Target, an Acinetobacter phage protein: MKITLLEVQKVFTDMLNHRISREQAEAWAATKMNALDNNELFFDPATTEDLLWEAVLYLSGIGLKIAPDKYMENEDGIKEMFDSYWN

Starting minibinder, 90 residues: SYQRLRDLQELIGKVRAAQISLWKFRVDVRRALKEAKKAYGGGDEGAKKTIDELEATLDVVAVLQNILNNAEADTLRQIAETEAAIAAAN

The target site combines nonpolar helical residues (Met33, Leu36, Trp53, Leu57), acidic groups (Asp37, Glu49, Asp50, Glu54) and a loop stretch from Leu64 to Pro68. The binder meets it mainly through helix 1. All structures and outcomes here come from computational prediction, with no assay behind them. Each variant is built on, and compared with, the best design so far, called the reference.

Q19M/W23L/V27L/K34N replaces Trp23, which hydrogen-bonds to target Ser60 and lies against Tyr58, Gly61, Leu64 and Met72. Gln19 grazes target Leu64, Val27 touches target Leu57, and Lys34 meets target Glu49, Asp50 and Trp53. When these replacements are introduced, predicted binding declines sharply. The variant cannot be placed reliably on the target. Losing the broad tryptophan ring is one plausible cause.

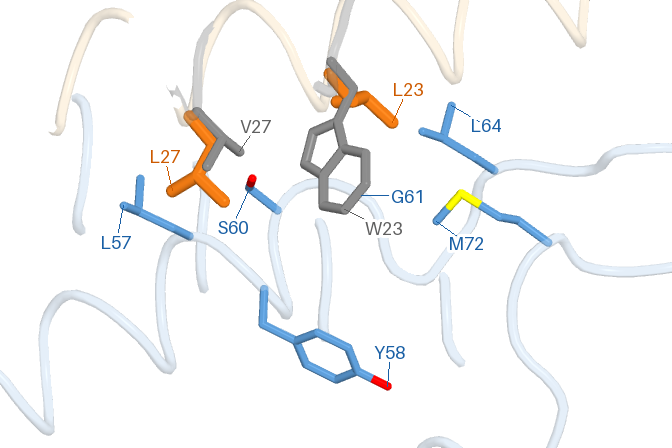
W23L and V27L overlaid on the reference pose near target Leu57, Ser60 and Leu64, with old side chains gray, new ones orange and target residues blue. Throughout, dashed lines are the polar contacts of just the one model drawn; only those that persist from model to model count as bonds in the text.

R31Y replaces an arginine that forms a salt bridge with target Glu54. This variant is a weaker predicted binder than the reference. Tyr31 rests on target Leu57, which apparently does not make up for the lost charge pair.

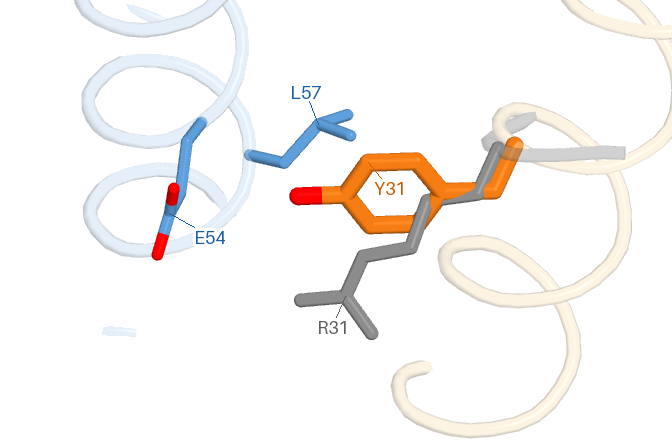
R31Y with target Glu54 and Leu57.

R16D/R26K/V27A/K34E changes Arg16, beside the like-charged target Lys65, and Arg26, which grazes target Ser60, along with Val27 and the salt-bridging Lys34. I'd call it neutral for predicted binding. Asp16 contacts target Lys65 and Ile66, and binder Ile12 and Leu76 reach target Pro68. Ala27 nearly loses target Leu57, while Glu34 meets target Leu36 but sits near the acidic Glu49. Gains and losses may cancel.

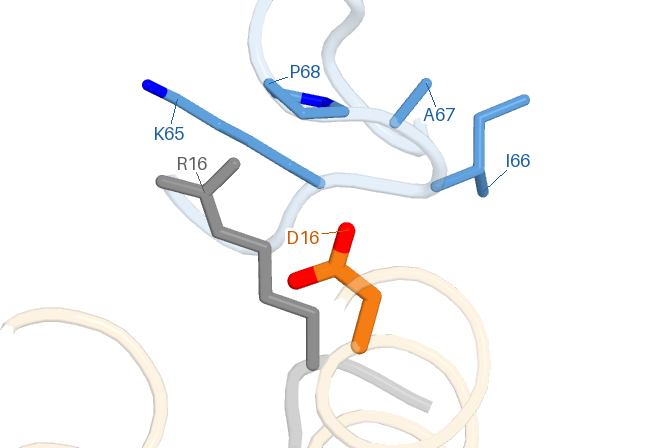
R16D beside target Lys65 to Pro68.

Q19W/R30H alters the lightly engaged Gln19 and also Arg30, which lies on target Met33 and Leu57 and pairs with Asp37. The predicted outcome is a large loss of affinity. No dependable pose emerges, so contacts cannot show which replacement is responsible.

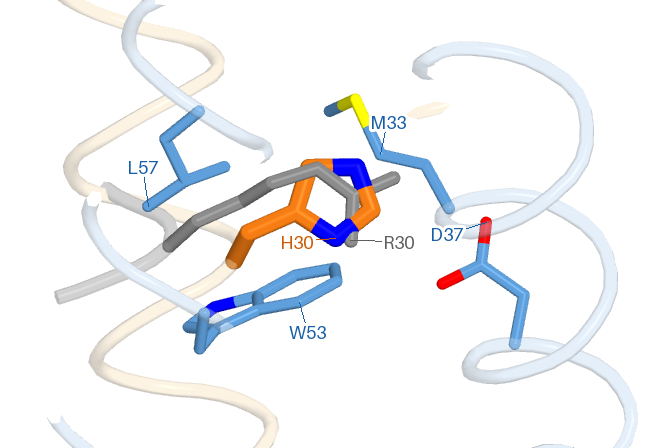
R30H with target Met33, Asp37, Trp53 and Leu57.

I20P/V27N replaces Ile20, on target Leu64, Ile66 and Met72, and Val27, on target Leu57. The pair has essentially no effect on modelled binding. Pro20 keeps only target Met72, while Asn27 stays on target Leu57 and hydrogen-bonds to its backbone. New contacts from binder Arg16 and Arg26 may compensate, although proline generally strains a helix.

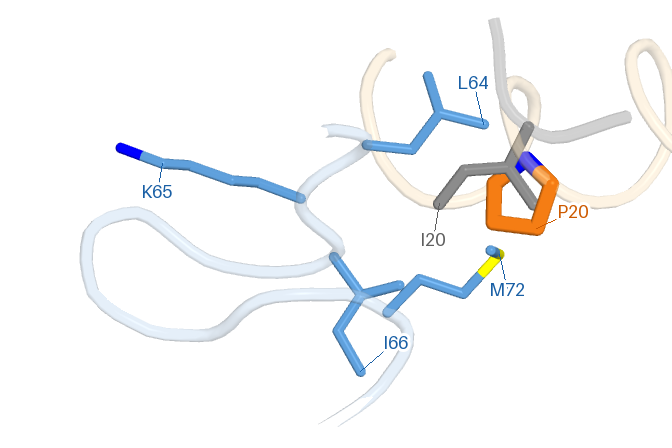
I20P with target Leu64, Ile66 and Met72.

R30M removes the arginine that pairs with target Asp37 and touches Met33 and Leu57. When it is introduced, predicted binding improves greatly, and this variant becomes the reference. Met30 lies against target Met33 and Trp53. Binder Arg26 now reaches target Met33, and binder Leu33 and Lys34 reach target Leu36. A flexible nonpolar chain probably suits this patch well enough to outweigh the salt bridge.

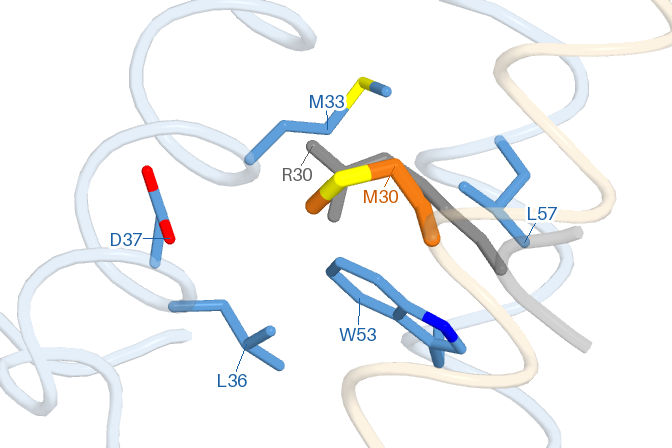
R30M with target Met33, Leu36, Asp37 and Trp53.

Q19N/K38L/E55N/L58R changes Gln19, the Lys38 that pairs with target Glu49, and helix 2 residues Glu55 and Leu58, both near target Asp37. The variant is predicted to be a much weaker binder than the reference. Arg58 gains a salt bridge to target Asp37, but Leu38 and Asn55 make no lasting contact. Losing the Lys38 charge pair may contribute.

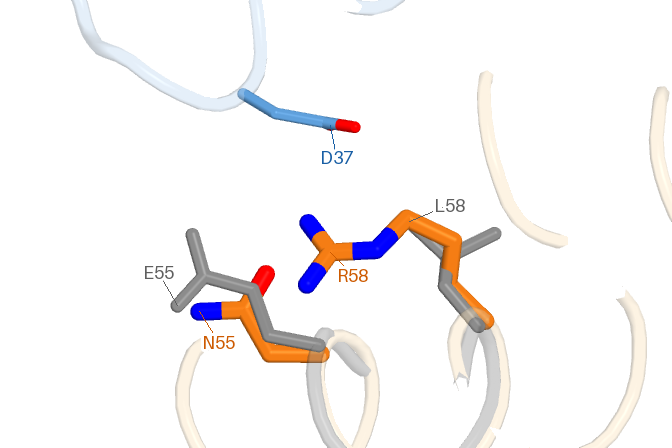
L58R and E55N with target Asp37.

R16Y/M30R/K34F/E55K restores arginine in place of Met30. It also replaces Arg16, on target Lys65; Lys34, salt-bridged to target Glu49 and Asp50; and Glu55, against target Asp37. I'd call it a winner for predicted binding, and the whole set passes into the reference. Tyr16 spans target Lys65 to Pro68, and Phe34 keeps the lysine's packing against target Leu36, Phe43, Glu49 and Trp53. Arg30 regains target Asp37, Lys55 only brushes it, and binder Lys38 adds a bridge to target Asp50. Aromatic packing and reduced repulsion could both help, but their effects are not separated.

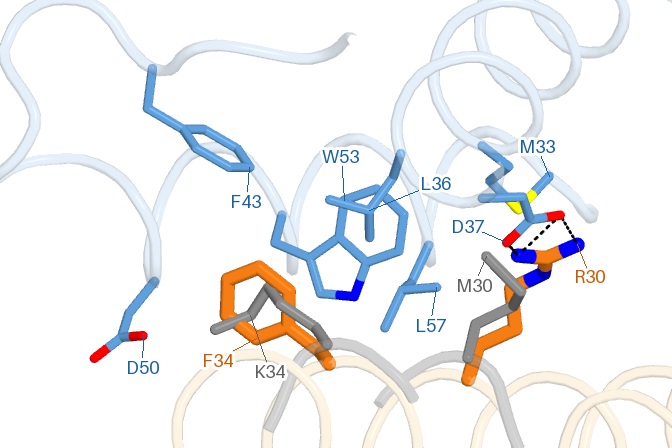
K34F and M30R with target Met33, Leu36, Asp37, Phe43 and Trp53.

Q19I/V27W replaces Gln19, at the edge of target Leu64, and Val27, on target Leu57. The predicted outcome is a steep loss of affinity. Ile19 remains marginal, while Trp27 touches target Leu57 and Tyr58. The contacts do not explain the drop, though a large ring may fit poorly here.

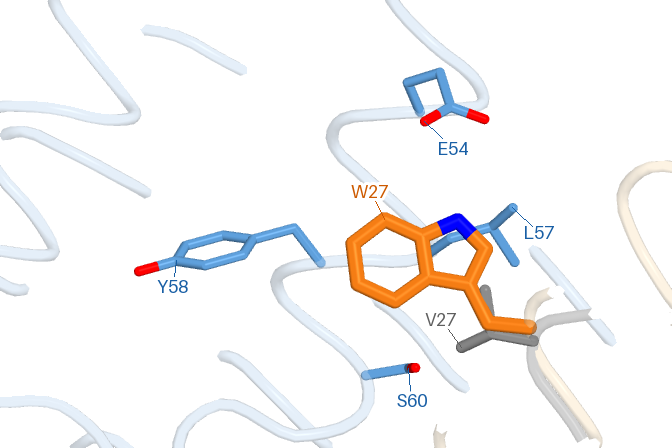
V27W with target Glu54, Leu57, Tyr58 and Ser60.

Q19K changes only the glutamine that grazes target Leu64. It has no appreciable effect on predicted binding. Lys19 lies more fully on that leucine and binder Trp23 reaches target Tyr58, apparently to little benefit.

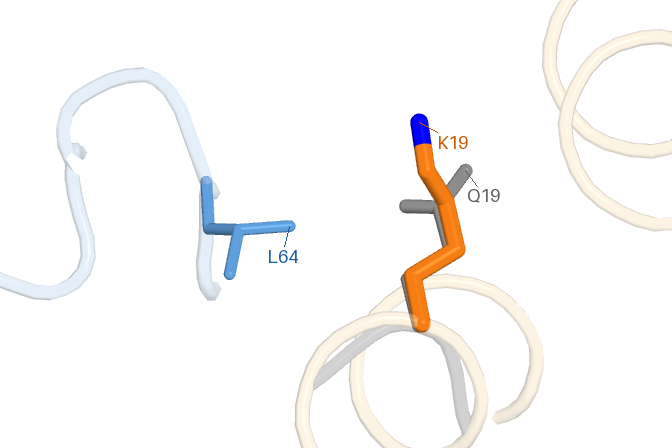
Q19K with target Leu64.

I12W/Y16W enlarges Ile12, on target Pro68, and Tyr16, along target Lys65 to Pro68. When both tryptophans are introduced, computed binding declines. They keep the same partners, but binder Leu76 loses target Pro68, suggesting that the added bulk disturbs the fit around the loop.

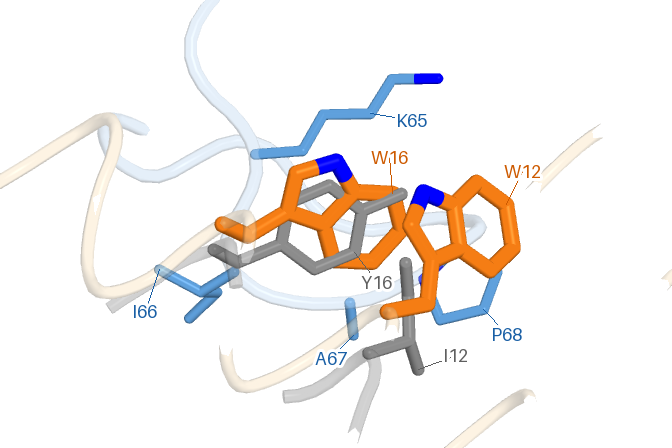
Y16W and I12W along target Lys65 to Pro68.

W23A/R30K/F34M/K37R replaces Trp23, Arg30 and Phe34, whose target partners include Ser60, Asp37 and Trp53 respectively. It also changes Lys37, which hydrogen-bonds to target Asn39 and the backbone of Leu36 and Asp37. This variant is a far weaker predicted binder than the reference. Ala23 retains only target Leu64, Met34 and Arg37 both lose target Leu36, and Lys30 preserves the arginine's contacts. The missing tryptophan is a likely contributor, though it is not tested alone.

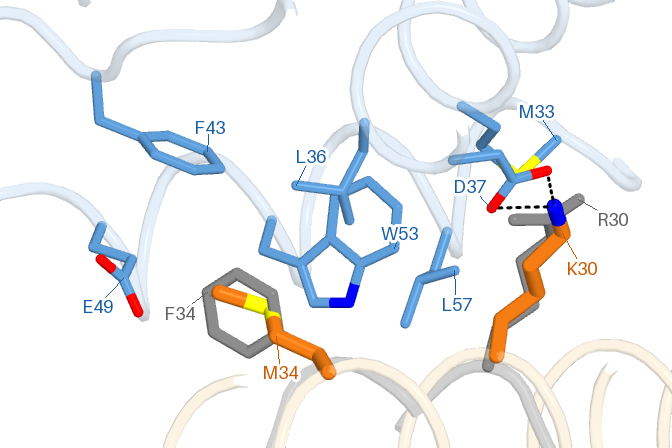
F34M and R30K with target Met33, Asp37, Phe43 and Trp53.

G41A adds a methyl group at a position with no persistent target contact. I'd call it neutral for modelled binding. Ala41 also stays clear of the target, which probably explains the result.

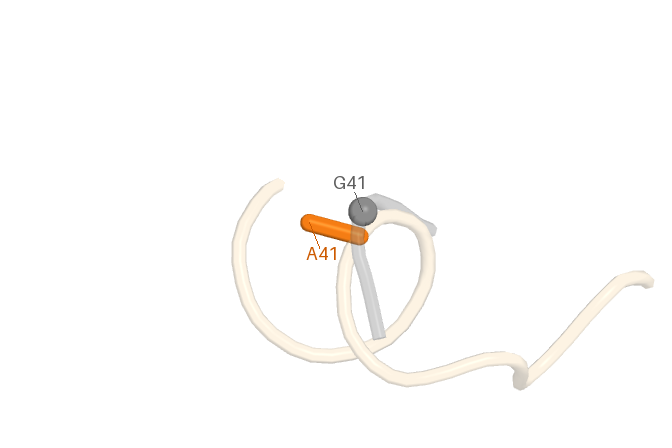
G41A, with no target residue near enough to draw.

S21D/Y40L replaces Ser21 and Tyr40, neither in steady contact with the target. Predicted affinity is about unchanged. The new side chains also stay off the interface, and binder Phe34 loses target Leu36 at no evident cost.

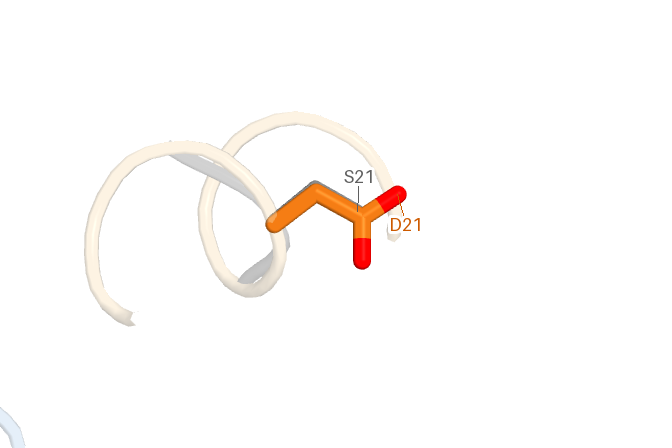
S21D, with no target residue within drawing range.

V27Y/L33K/K37S/K38N changes Val27, on target Leu57, and Leu33, which brushes target Asp37, along with the hydrogen-bonding Lys37 and salt-bridging Lys38. The set greatly weakens predicted binding. Tyr27 hydrogen-bonds to target Glu54 and Lys33 pairs with target Asp37. However, Ser37 loses contact and Asn38 offers only a hydrogen bond to target Glu49. The lost lysine interactions, bulk at position 27, or both may be responsible.

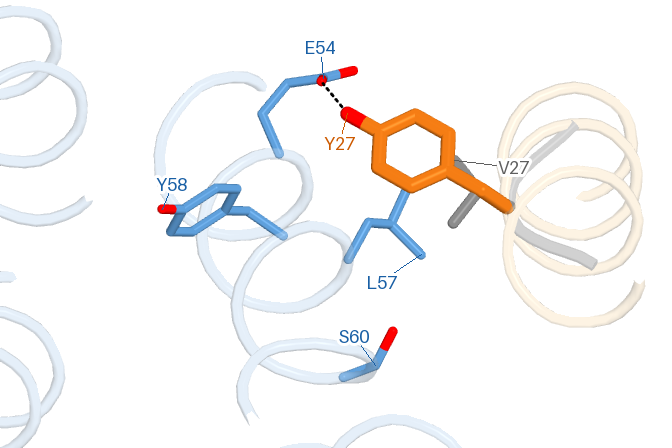
V27Y with target Glu54, Leu57, Tyr58 and Ser60.

I12L/R30Y replaces Ile12, on target Pro68, and Arg30, on target Met33, Asp37 and Leu57. When the pair is introduced, predicted binding holds steady. Leu12 keeps target Pro68, though binder Leu76 loses it. Tyr30 adds target Trp53 and hydrogen-bonds to Asp37, so wider packing may offset the missing salt bridge.

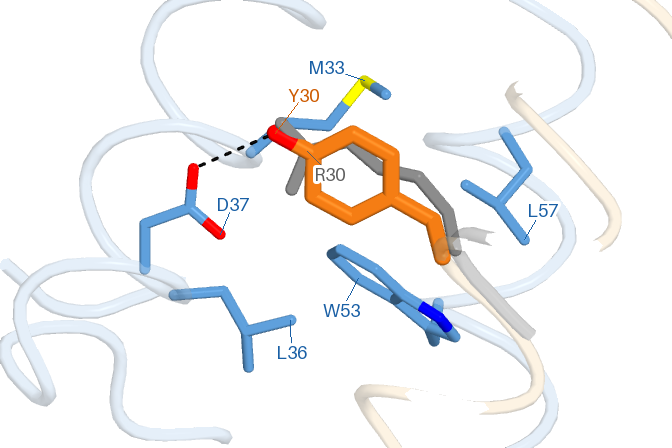
R30Y with target Met33, Asp37, Trp53 and Leu57.

R26E/K55M replaces Arg26 and Lys55, which just reach target Ser60 and Asp37 respectively. This variant is a stronger predicted binder and becomes the reference. Glu26 skims target Met33, and Met55 settles against target Asp37. That closer packing may help, but the contacts explain little and neither replacement is isolated.

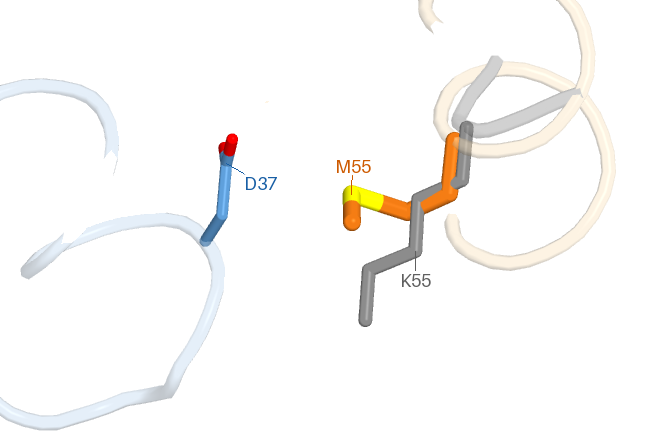
K55M with target Asp37.

The best design overall carries R16Y/R26E/K34F/E55M relative to the start. It has a confidently modelled interface and is predicted to bind far better.

Final sequence: SYQRLRDLQELIGKVYAAQISLWKFEVDVRRALFEAKKAYGGGDEGAKKTIDELMATLDVVAVLQNILNNAEADTLRQIAETEAAIAAAN

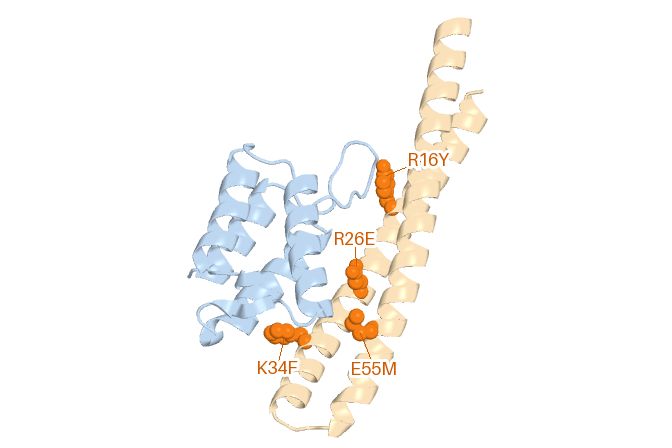
The final complex, with the target pale blue, the binder pale orange and side chains that differ from the start as orange spheres.

The predictions favor a binder helix with aromatic side chains spread along the site: Tyr16 on the target's Lys65 to Pro68 loop, Trp23 by target Ser60, Leu64 and Met72, and Phe34 by target Phe43 and Trp53. Binder Ile12, Ile20, Met55 and Leu76 add packing. Basic side chains suit the polar parts of the site, with Arg31 at target Glu54, Lys37 at target Asn39 and nearby backbone, and Lys38 at target Glu49 and Asp50. Binder position 30 accepts arginine or tyrosine, but methionine is strongly favored in the only isolated comparison and is untested in the final design.

The predictions argue against shrinking binder Trp23, enlarging Val27, placing tryptophan at both 12 and 16, or removing the positive charges at 31, 37 and 38. Of these cautions, only the one for Arg31 rests on a single replacement, and the rest are inferred from combinations.